# Minibinder design against pseudoazurin

Target, pseudoazurin: MKKPPTTLMLSAILWLLASGNYSNAAEIEVKMLNRGEKGPMVFEPDFVQANPGDTISFIATDRGHDVMSIPGMLPEKAKSFKSKMGENFSITLQDEGVYGVKCSPHYGMGMVALIVIGKPVNEAEATGKTHPGKAKQRFSELFKLMSQH

Starting binder: MYTEEDLRYVKELLPGGEALLLEKDPDIVIEQLRIQTEFFREEGDISQEEYDRAMRIADDMQRYVDENR

In silico complex, binder last:
């Protein structure tokens, strides 16, 4: 049984390191809808688990929606954000933690989403936030999903 | 033309109305006002009278926009 030459073994290791040194950032699409599987005025999916450096792309499948970070539901270092209504919006999230988002006009109707980037380091603060209308029950369900992952 | 009373109705009596009225594109505002009103009626969140008033406001807004394009 022939041993592979040392040069071939080093080349394979170097090739693997070069191929593996670049993480491919994911892009996760979230549709903004007038009506989805959970009812009227939804993000789909409304629960996203991703890694630092991944991009979340909010797709204006139906116009009349925005996406806005909810105060108190961001990692401390993260900047708040708000899209223009009716436009696609992409954001690359670097800071680990829980990001709660809403559609501004549809928050009380339950148009919310939970994005978890890496470890949910701000979970206690995020779960302590109060919400209007249907958003309260929607976030309760989303935090339950987060705890199961 | 929509009145101060109609604006107050949308802002105060329809959930999300204040945020909706901040949108600059009036076609989007009117479209969403109608869609939200339909959903609120379907869910029993507003009465038939409240539905009819909201739809009349949307009609008035549409007429104003059409006349002033």
């Amino acid at each position: 049984m022939k041993k592979p030459p040392t040069t071939l073994m080093l080349s394979a290791i170097l090739w693997l390191l070069a191929s593996g040194n670049y993480s491919n950032a994911a892009e996760i699409e979230v549709k903004m809808l007038n009506r989805g599987e959970k009812g009227p005025m939804v993000f789909e999916p409304d629960f996203v688990q991703a890694n630092p450096g991944d991009t979340i792309s909010f797709i204006a499948t139906d116009r009349g929606h925005d996406v806005m970070s909810i105060p108190g539901m961001l990692p401390e270092k993260a900047k708040s954000f708000k899209s223009k209504m009716g436009e696609n919006f992409s954001i690359t999230l670097q800071d680990e933690g829980v990001y709660g988002v809403k559609c501004s006009p549809h928050y009380g109707m339950g148009m919310v989403a939970l994005i978890v980037i890496g470890k949910p380091v701000n979970e206690a603060e995020a779960t302590g936030k109060t919400h209007p209308g249907k958003a309260k029950q929607r976030f309760s369900e989303l935090f339950k999903l987060m705890s199961q992952h | 033309m929509y009145t101060e009373e109609d604006l107050r109705y949308v802002k105060e009596l329809l959930p999300g109305g204040e945020a909706l009225l901040l949108e600059k594109d009036p076609d989007i505002v009117i479209e969403q006002l109608r869609i939200q009103t339909e959903f609120f009626r379907e869910e029993g969140d507003i009465s038939q009278e409240e539905y009819d008033r909201a739809m009349r406001i949307a009609d008035d807004m549409q007429r104003y926009v059409d006349e002033n394009r």

All structures and outcomes here reflect a computer model's picture of the interface, and none was measured in a lab.

## 1. Q32A

Q32A, in the binder's third helix, was predicted to diminish binding. The glutamine had hydrogen-bonded to target N34, H106 and the backbone of R63 while resting against G64. Alanine's methyl group cannot make such bonds, which is a likely cause, although the variant could not be placed reliably on the target. The starting design remained the incumbent, the best design so far.

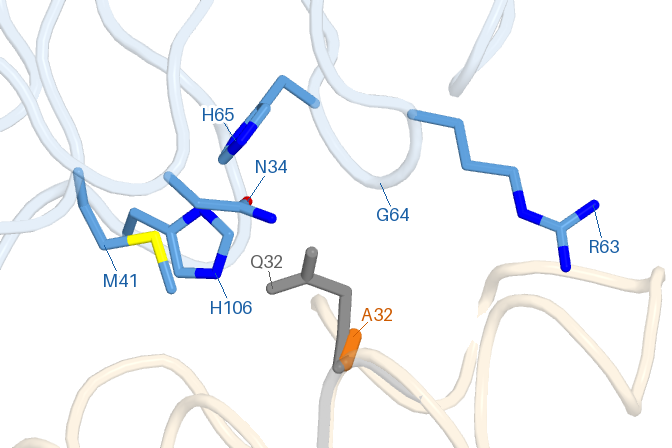
Q32A laid onto the earlier pose near target N34, R63 and H106, with the old side chain gray, the new one orange and target residues blue. The close-ups each come from a single predicted structure, whose polar contacts are dashed; the text follows the consensus of the predictions, so the two can differ.

## 2. F39M

F39M, further along helix 3, was predicted to diminish binding sharply and was dropped. The phenylalanine had lain across target N34, R35, P40, M41 and M109. Methionine is also hydrophobic, but its flexible chain may have covered this patch less well than a broad, rigid ring. With no dependable bound structure, its own contacts were unknown.

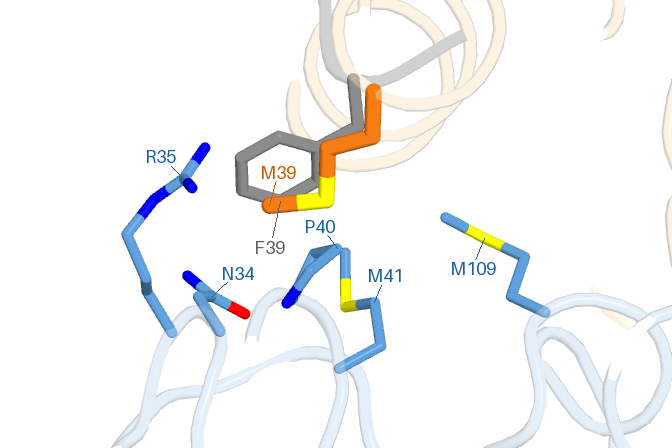
F39M beside target N34, R35, P40, M41 and M109.

## 3. Q32H

Q32H brought a predicted boost in binding and became the incumbent. Histidine kept the hydrogen bonds to target N34 and the R63 backbone, stayed against G64, and exchanged the bond to H106 for packing against M41. A ring that can both pack and hydrogen-bond plausibly suited this partly polar site. Elsewhere, binder D25 and E38 formed salt bridges with target R63 and R35, respectively, and binder E31 bonded to target N34, while packing against target S104 and M85 was lost.

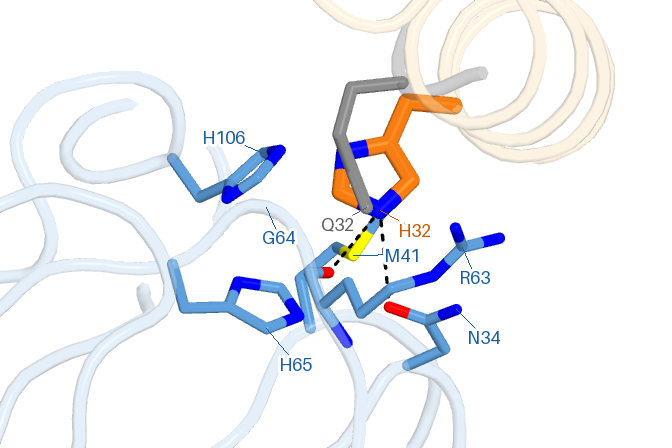
Q32H among target N34, M41, R63, G64 and H106.

## 4. E38Y

With E38Y in helix 3, predicted binding diminished greatly, and the incumbent stood. The glutamate had paired with positively charged target R35, whereas the neutral tyrosine found no lasting partner. Binder E31 and H32 also lost their hydrogen bonds to target N34, and binder D25 its salt bridge to target R63. New packing against target S104, P105 and M85 apparently did not offset these wider losses.

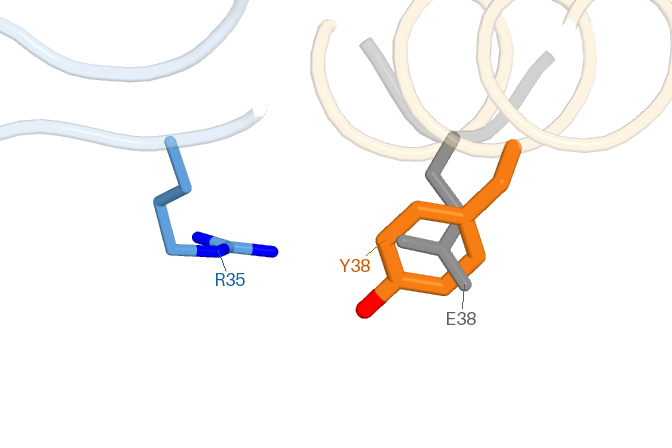
E38Y next to target R35.

## 5. L20I/F39D/F40Y/E43R

L20I/F39D/F40Y/E43R, spanning helices 2 and 3, was predicted to diminish binding severely and was not kept. Binder F39 had packed against target P40, M109 and K134, binder F40 against target M109, and binder E43 had formed a salt bridge with target K134. The binder now shifted, bringing its D39 against target R63 and its R43 into a salt bridge with target D62. Its Y40 only grazed target N34, and position 20 still had no stable contact. Replacing a hydrophobic ring with a charge, or reversing a charge, could have driven the move, but no edit could be singled out.

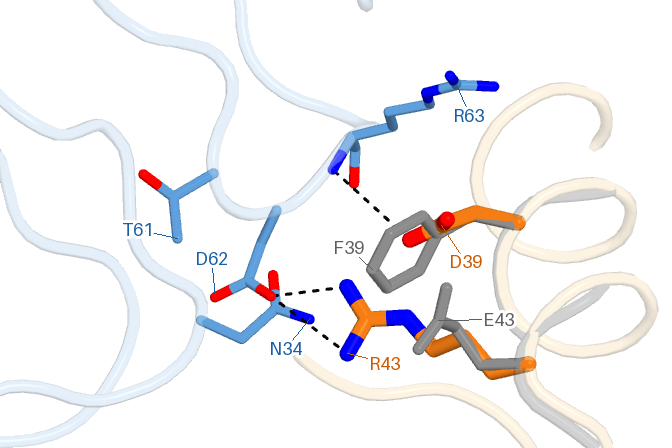
F39D and E43R near target N34, D62 and R63, with the old binder laid onto the new pose.

## 6. I28Q/E31Q/F40L/D45Y

Predicted binding also diminished steeply with I28Q/E31Q/F40L/D45Y, in helix 3 and the following loop. In the incumbent, these binder positions had supplied, in order, packing against target R63, a hydrogen bond to N34, packing against M109 and a salt bridge with K134. Tyrosine could not have preserved that charge pair, but the variant's placement was too uncertain to show which change mattered. All the edits were discarded.

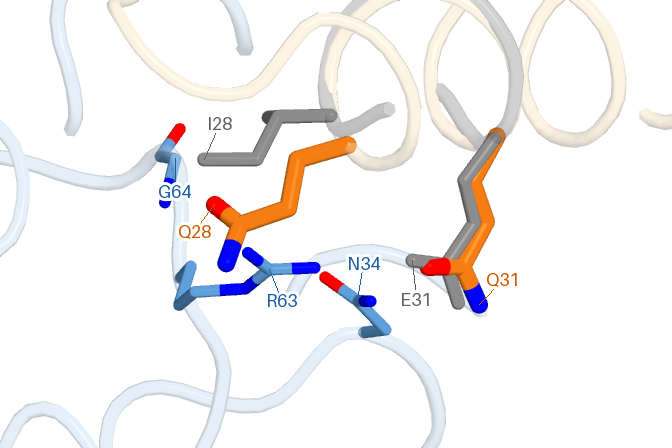
I28Q and E31Q laid onto the earlier pose, near target N34, R63 and G64.

## 7. G16F

G16F, in a binder loop, left predicted binding essentially unchanged and was not carried forward. Glycine had only brushed target P105, while phenylalanine reached G108, P132 and G133. The contacts did not explain why this extra packing brought no benefit. Giving up glycine's backbone freedom may have cost as much as the ring gained.

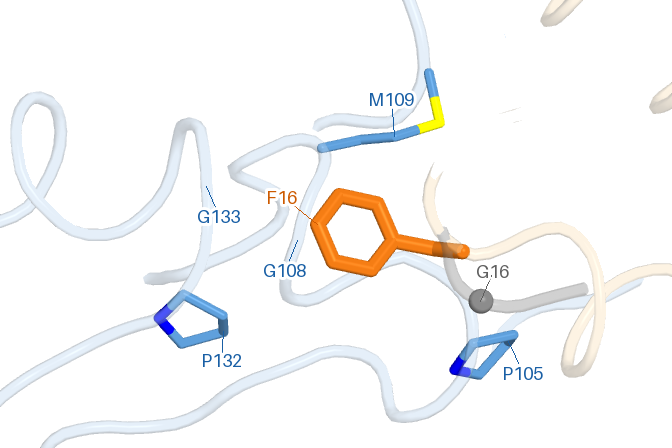
G16F with target P105, G108, P132 and G133.

## 8. H32L

H32L was predicted to diminish binding greatly, so histidine stayed. Leucine still packed against target M41 and G64, but it had no polar atoms to bond with N34 or the R63 backbone. This suggested that hydrophobic bulk alone was insufficient at binder position 32.

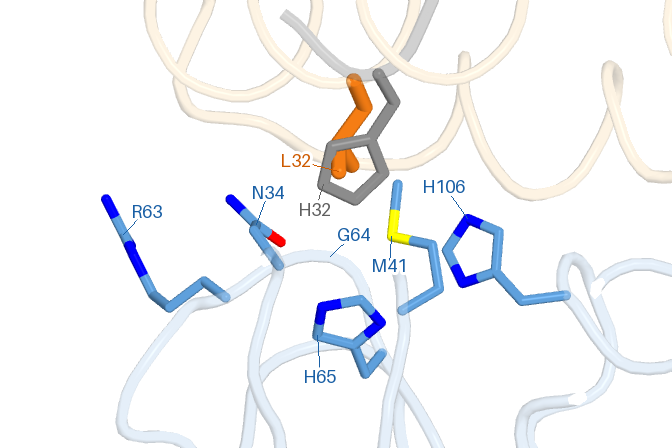
H32L facing target N34, M41, R63 and G64.

## 9. F40Y

On its own, F40Y was predicted to boost binding, and it was adopted. Tyrosine preserved this helix 3 position's packing against target M109 and added a hydrogen bond to that residue's backbone, presumably through its hydroxyl. That apparently outweighed the loss of contacts from binder H32, I35 and E38 to the target's R63 backbone, N34 and R35, respectively. The same edit had been part of variant 5, where the accompanying edits masked any benefit.

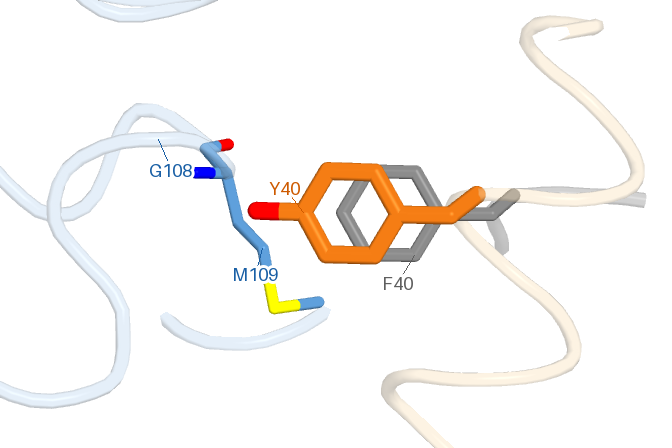
F40Y alongside target G108 and M109.

## 10. H32N

Binding was predicted to diminish sharply with H32N, and the incumbent held. Histidine had hydrogen-bonded to target N34 and packed against N34, M41 and G64. Asparagine made only glancing contact with target M41, G64 and H106, although binder E23 gained packing against target M85. Despite being polar, asparagine was probably too small to fill the site and reach the same partner.

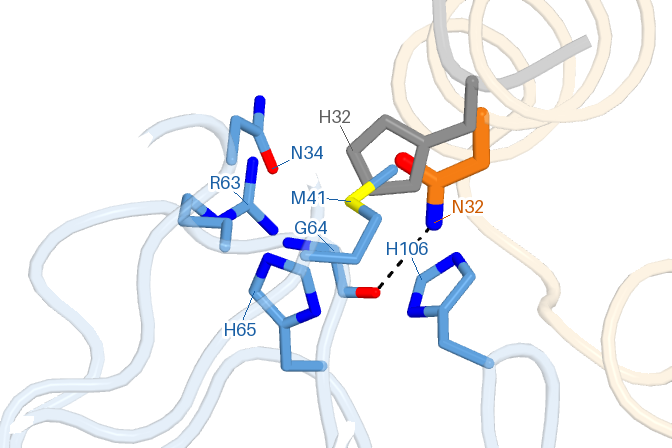
H32N near target N34, M41, G64 and H106.

## 11. E23I

E23I, in the loop between binder helices 2 and 3, diminished predicted binding and was set aside. Glutamate had only skimmed target G64 and M85, whereas isoleucine packed against them. The contacts lost in variant 9 also returned, so the contacts did not account for the outcome. One possibility is that a charged side chain better suited a loop partly exposed to water.

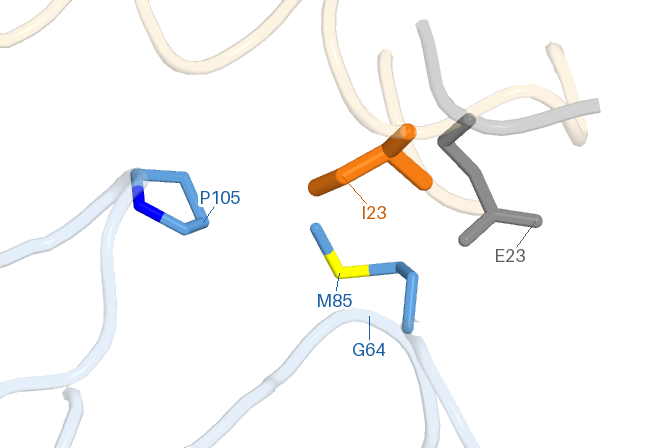
E23I beside target G64, M85 and P105.

## 12. H32K

H32K was predicted to diminish binding by a wide margin and was rejected. No trustworthy bound arrangement emerged to show what replaced histidine's contacts with target N34, M41 and G64. Lysine is long and flexible, and its positive charge may have been poorly tolerated so close to target R63.

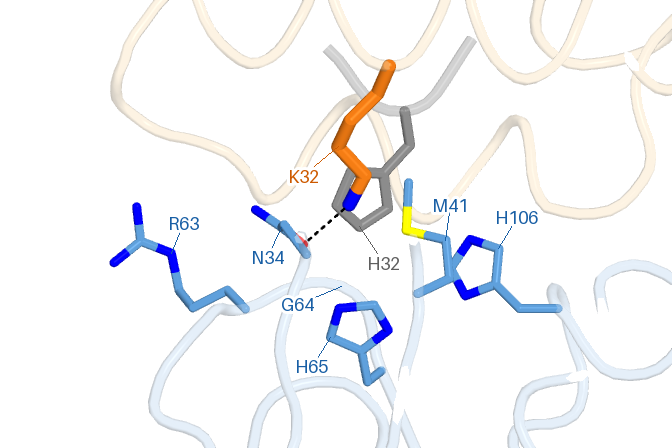
H32K with target N34, M41, R63 and G64.

## 13. Q36M

A predicted boost in binding came with Q36M, in the middle of helix 3, and this variant became the incumbent. Glutamine had packed against target H106 and M109 and hydrogen-bonded to H106. Methionine kept the packing without the bond. A nonpolar chain of similar length probably suited the neighboring target methionine better, and it would avoid the cost of stripping water from an amide.

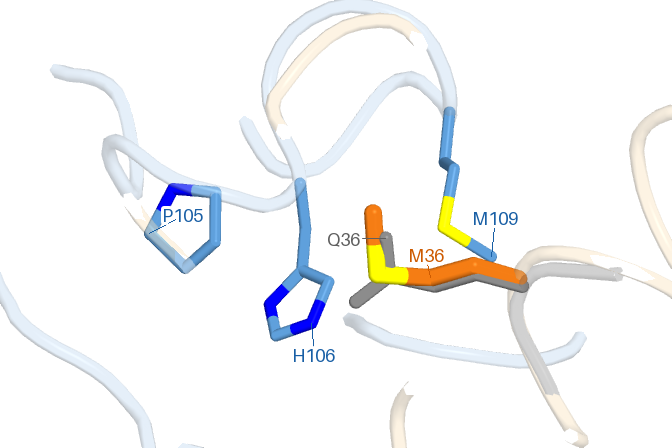
Q36M against target P105, H106 and M109.

## 14. V10I/K11R/D27E/A54L

V10I/K11R/D27E/A54L was predicted to boost binding, and the whole set was carried forward. Binder positions 10 and 11 lay in helix 1, position 27 in helix 3 and position 54 in helix 4. None touched the target consistently before or after, so direct contacts offered no explanation. The edits may have steadied the binder's own fold through better internal packing or helix formation, but their separate effects were unknown.

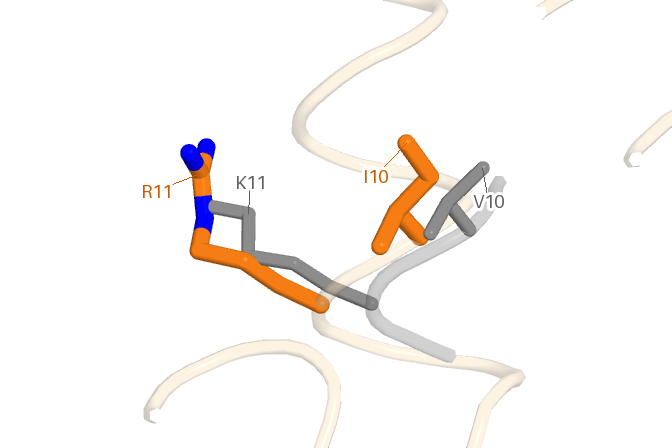
V10I and K11R, with no target residue close enough to be drawn.

## 15. I28N

I28N, early in helix 3, greatly diminished predicted binding and was not retained. Isoleucine had leaned against target R63, while asparagine hydrogen-bonded to the R63 backbone and N34. Binder E31 and H32 gained hydrogen bonds too. However, binder D25 lost its salt bridge to target R63, and binder A19 and H32 lost their packing against target S104 and H106, respectively. The new bonds, which compete with water, seemed a poor exchange.

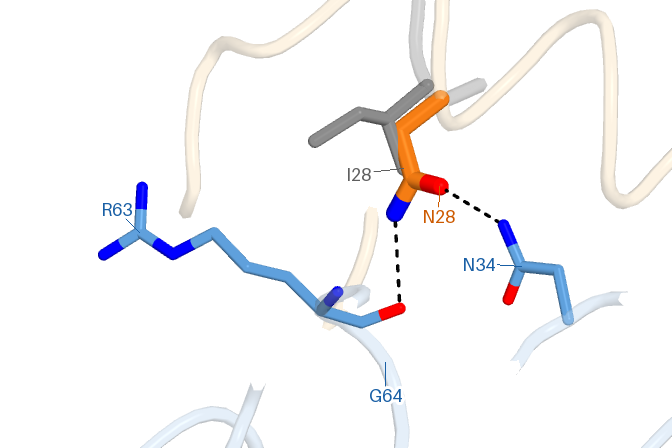
I28N near target N34, R63 and G64, with the old binder laid onto the new pose.

## 16. H32N

Tried again on the updated incumbent, H32N was predicted to diminish binding, though less steeply than in variant 10. This time asparagine packed against target M41 and hydrogen-bonded to H106, but it lacked histidine's bond to N34 and its broader packing. Binder E31 and I35 picked up contacts with target N34, perhaps compensating in part, while binder Y40 lost its packing against target G108. Histidine was retained.

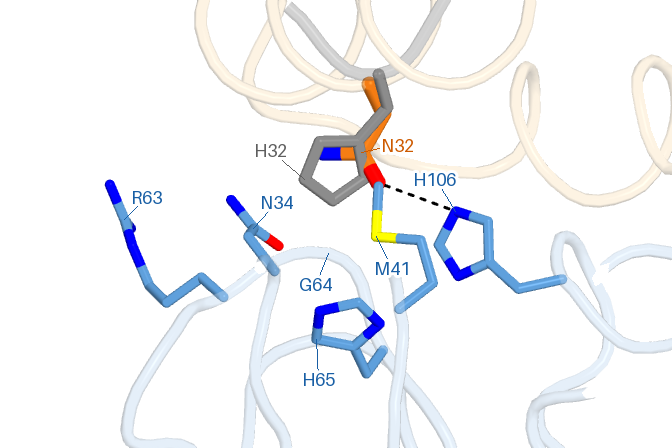
H32N among target N34, M41, G64 and H106.

## 17. L20F

L20F, in helix 2, was predicted to diminish binding severely, leaving the incumbent in place. Leucine had lightly touched target P105, whereas phenylalanine settled against M85 and the binder shifted. Binder E18 gained a hydrogen bond to target H106, among other new contacts, but binder A19 came away from target S104 and P105, and binder H32 stopped packing against target N34. The larger ring may have levered the binder out of a better fit.

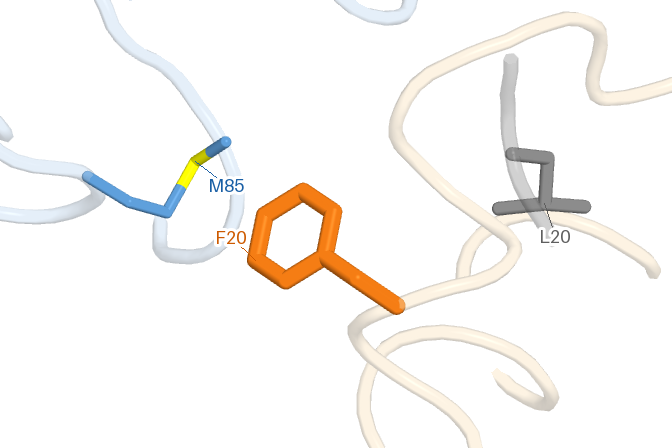
L20F beside target M85, with the old binder laid onto the new pose.

## The best design and what the target favored

The best design was variant 14: MYTEEDLRYIRELLPGGEALLLEKDPEIVIEHLRIMTEFYREEGDISQEEYDRLMRIADDMQRYVDENR

It carried V10I/K11R/D27E/Q32H/Q36M/F40Y/A54L. Together these edits were predicted to boost binding greatly over the start, and the interface was modelled with confidence.

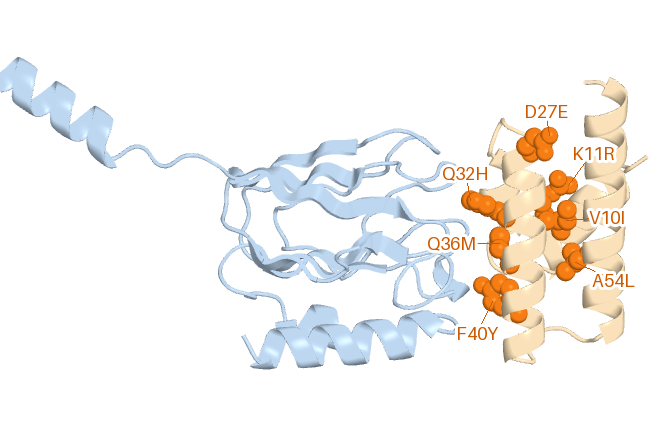
The final complex, with the target pale blue, the binder pale orange and the side chains that differ from the start as orange spheres.

The predictions favored an interface carried by binder helix 3. At position 32 they preferred histidine, which hydrogen-bonded to target N34 while packing against N34, M41, G64 and H106. Glutamine did less well, as did alanine, leucine, asparagine and lysine, suggesting that the site needed shape and polarity together. Around target M109, they favored largely hydrophobic binder side chains: methionine at 36, phenylalanine at 39, and tyrosine at 40, which also bonded to the target's backbone.

Supporting contacts came from binder I28 and acidic D25 at target R63, binder I35 at target M41, the small binder A19 at target S104 and P105, and binder E23 at target M85. Of these, only positions 23 and 28 were tested directly.

The predictions disfavored asparagine at binder position 28, isoleucine at 23, methionine at 39, and the aromatic rings tried at 20 and 38. Added hydrogen bonds or peripheral packing did not reliably help. Overall, they favored keeping histidine at 32 beside a hydrophobic helix face that covered target M41, H106 and M109.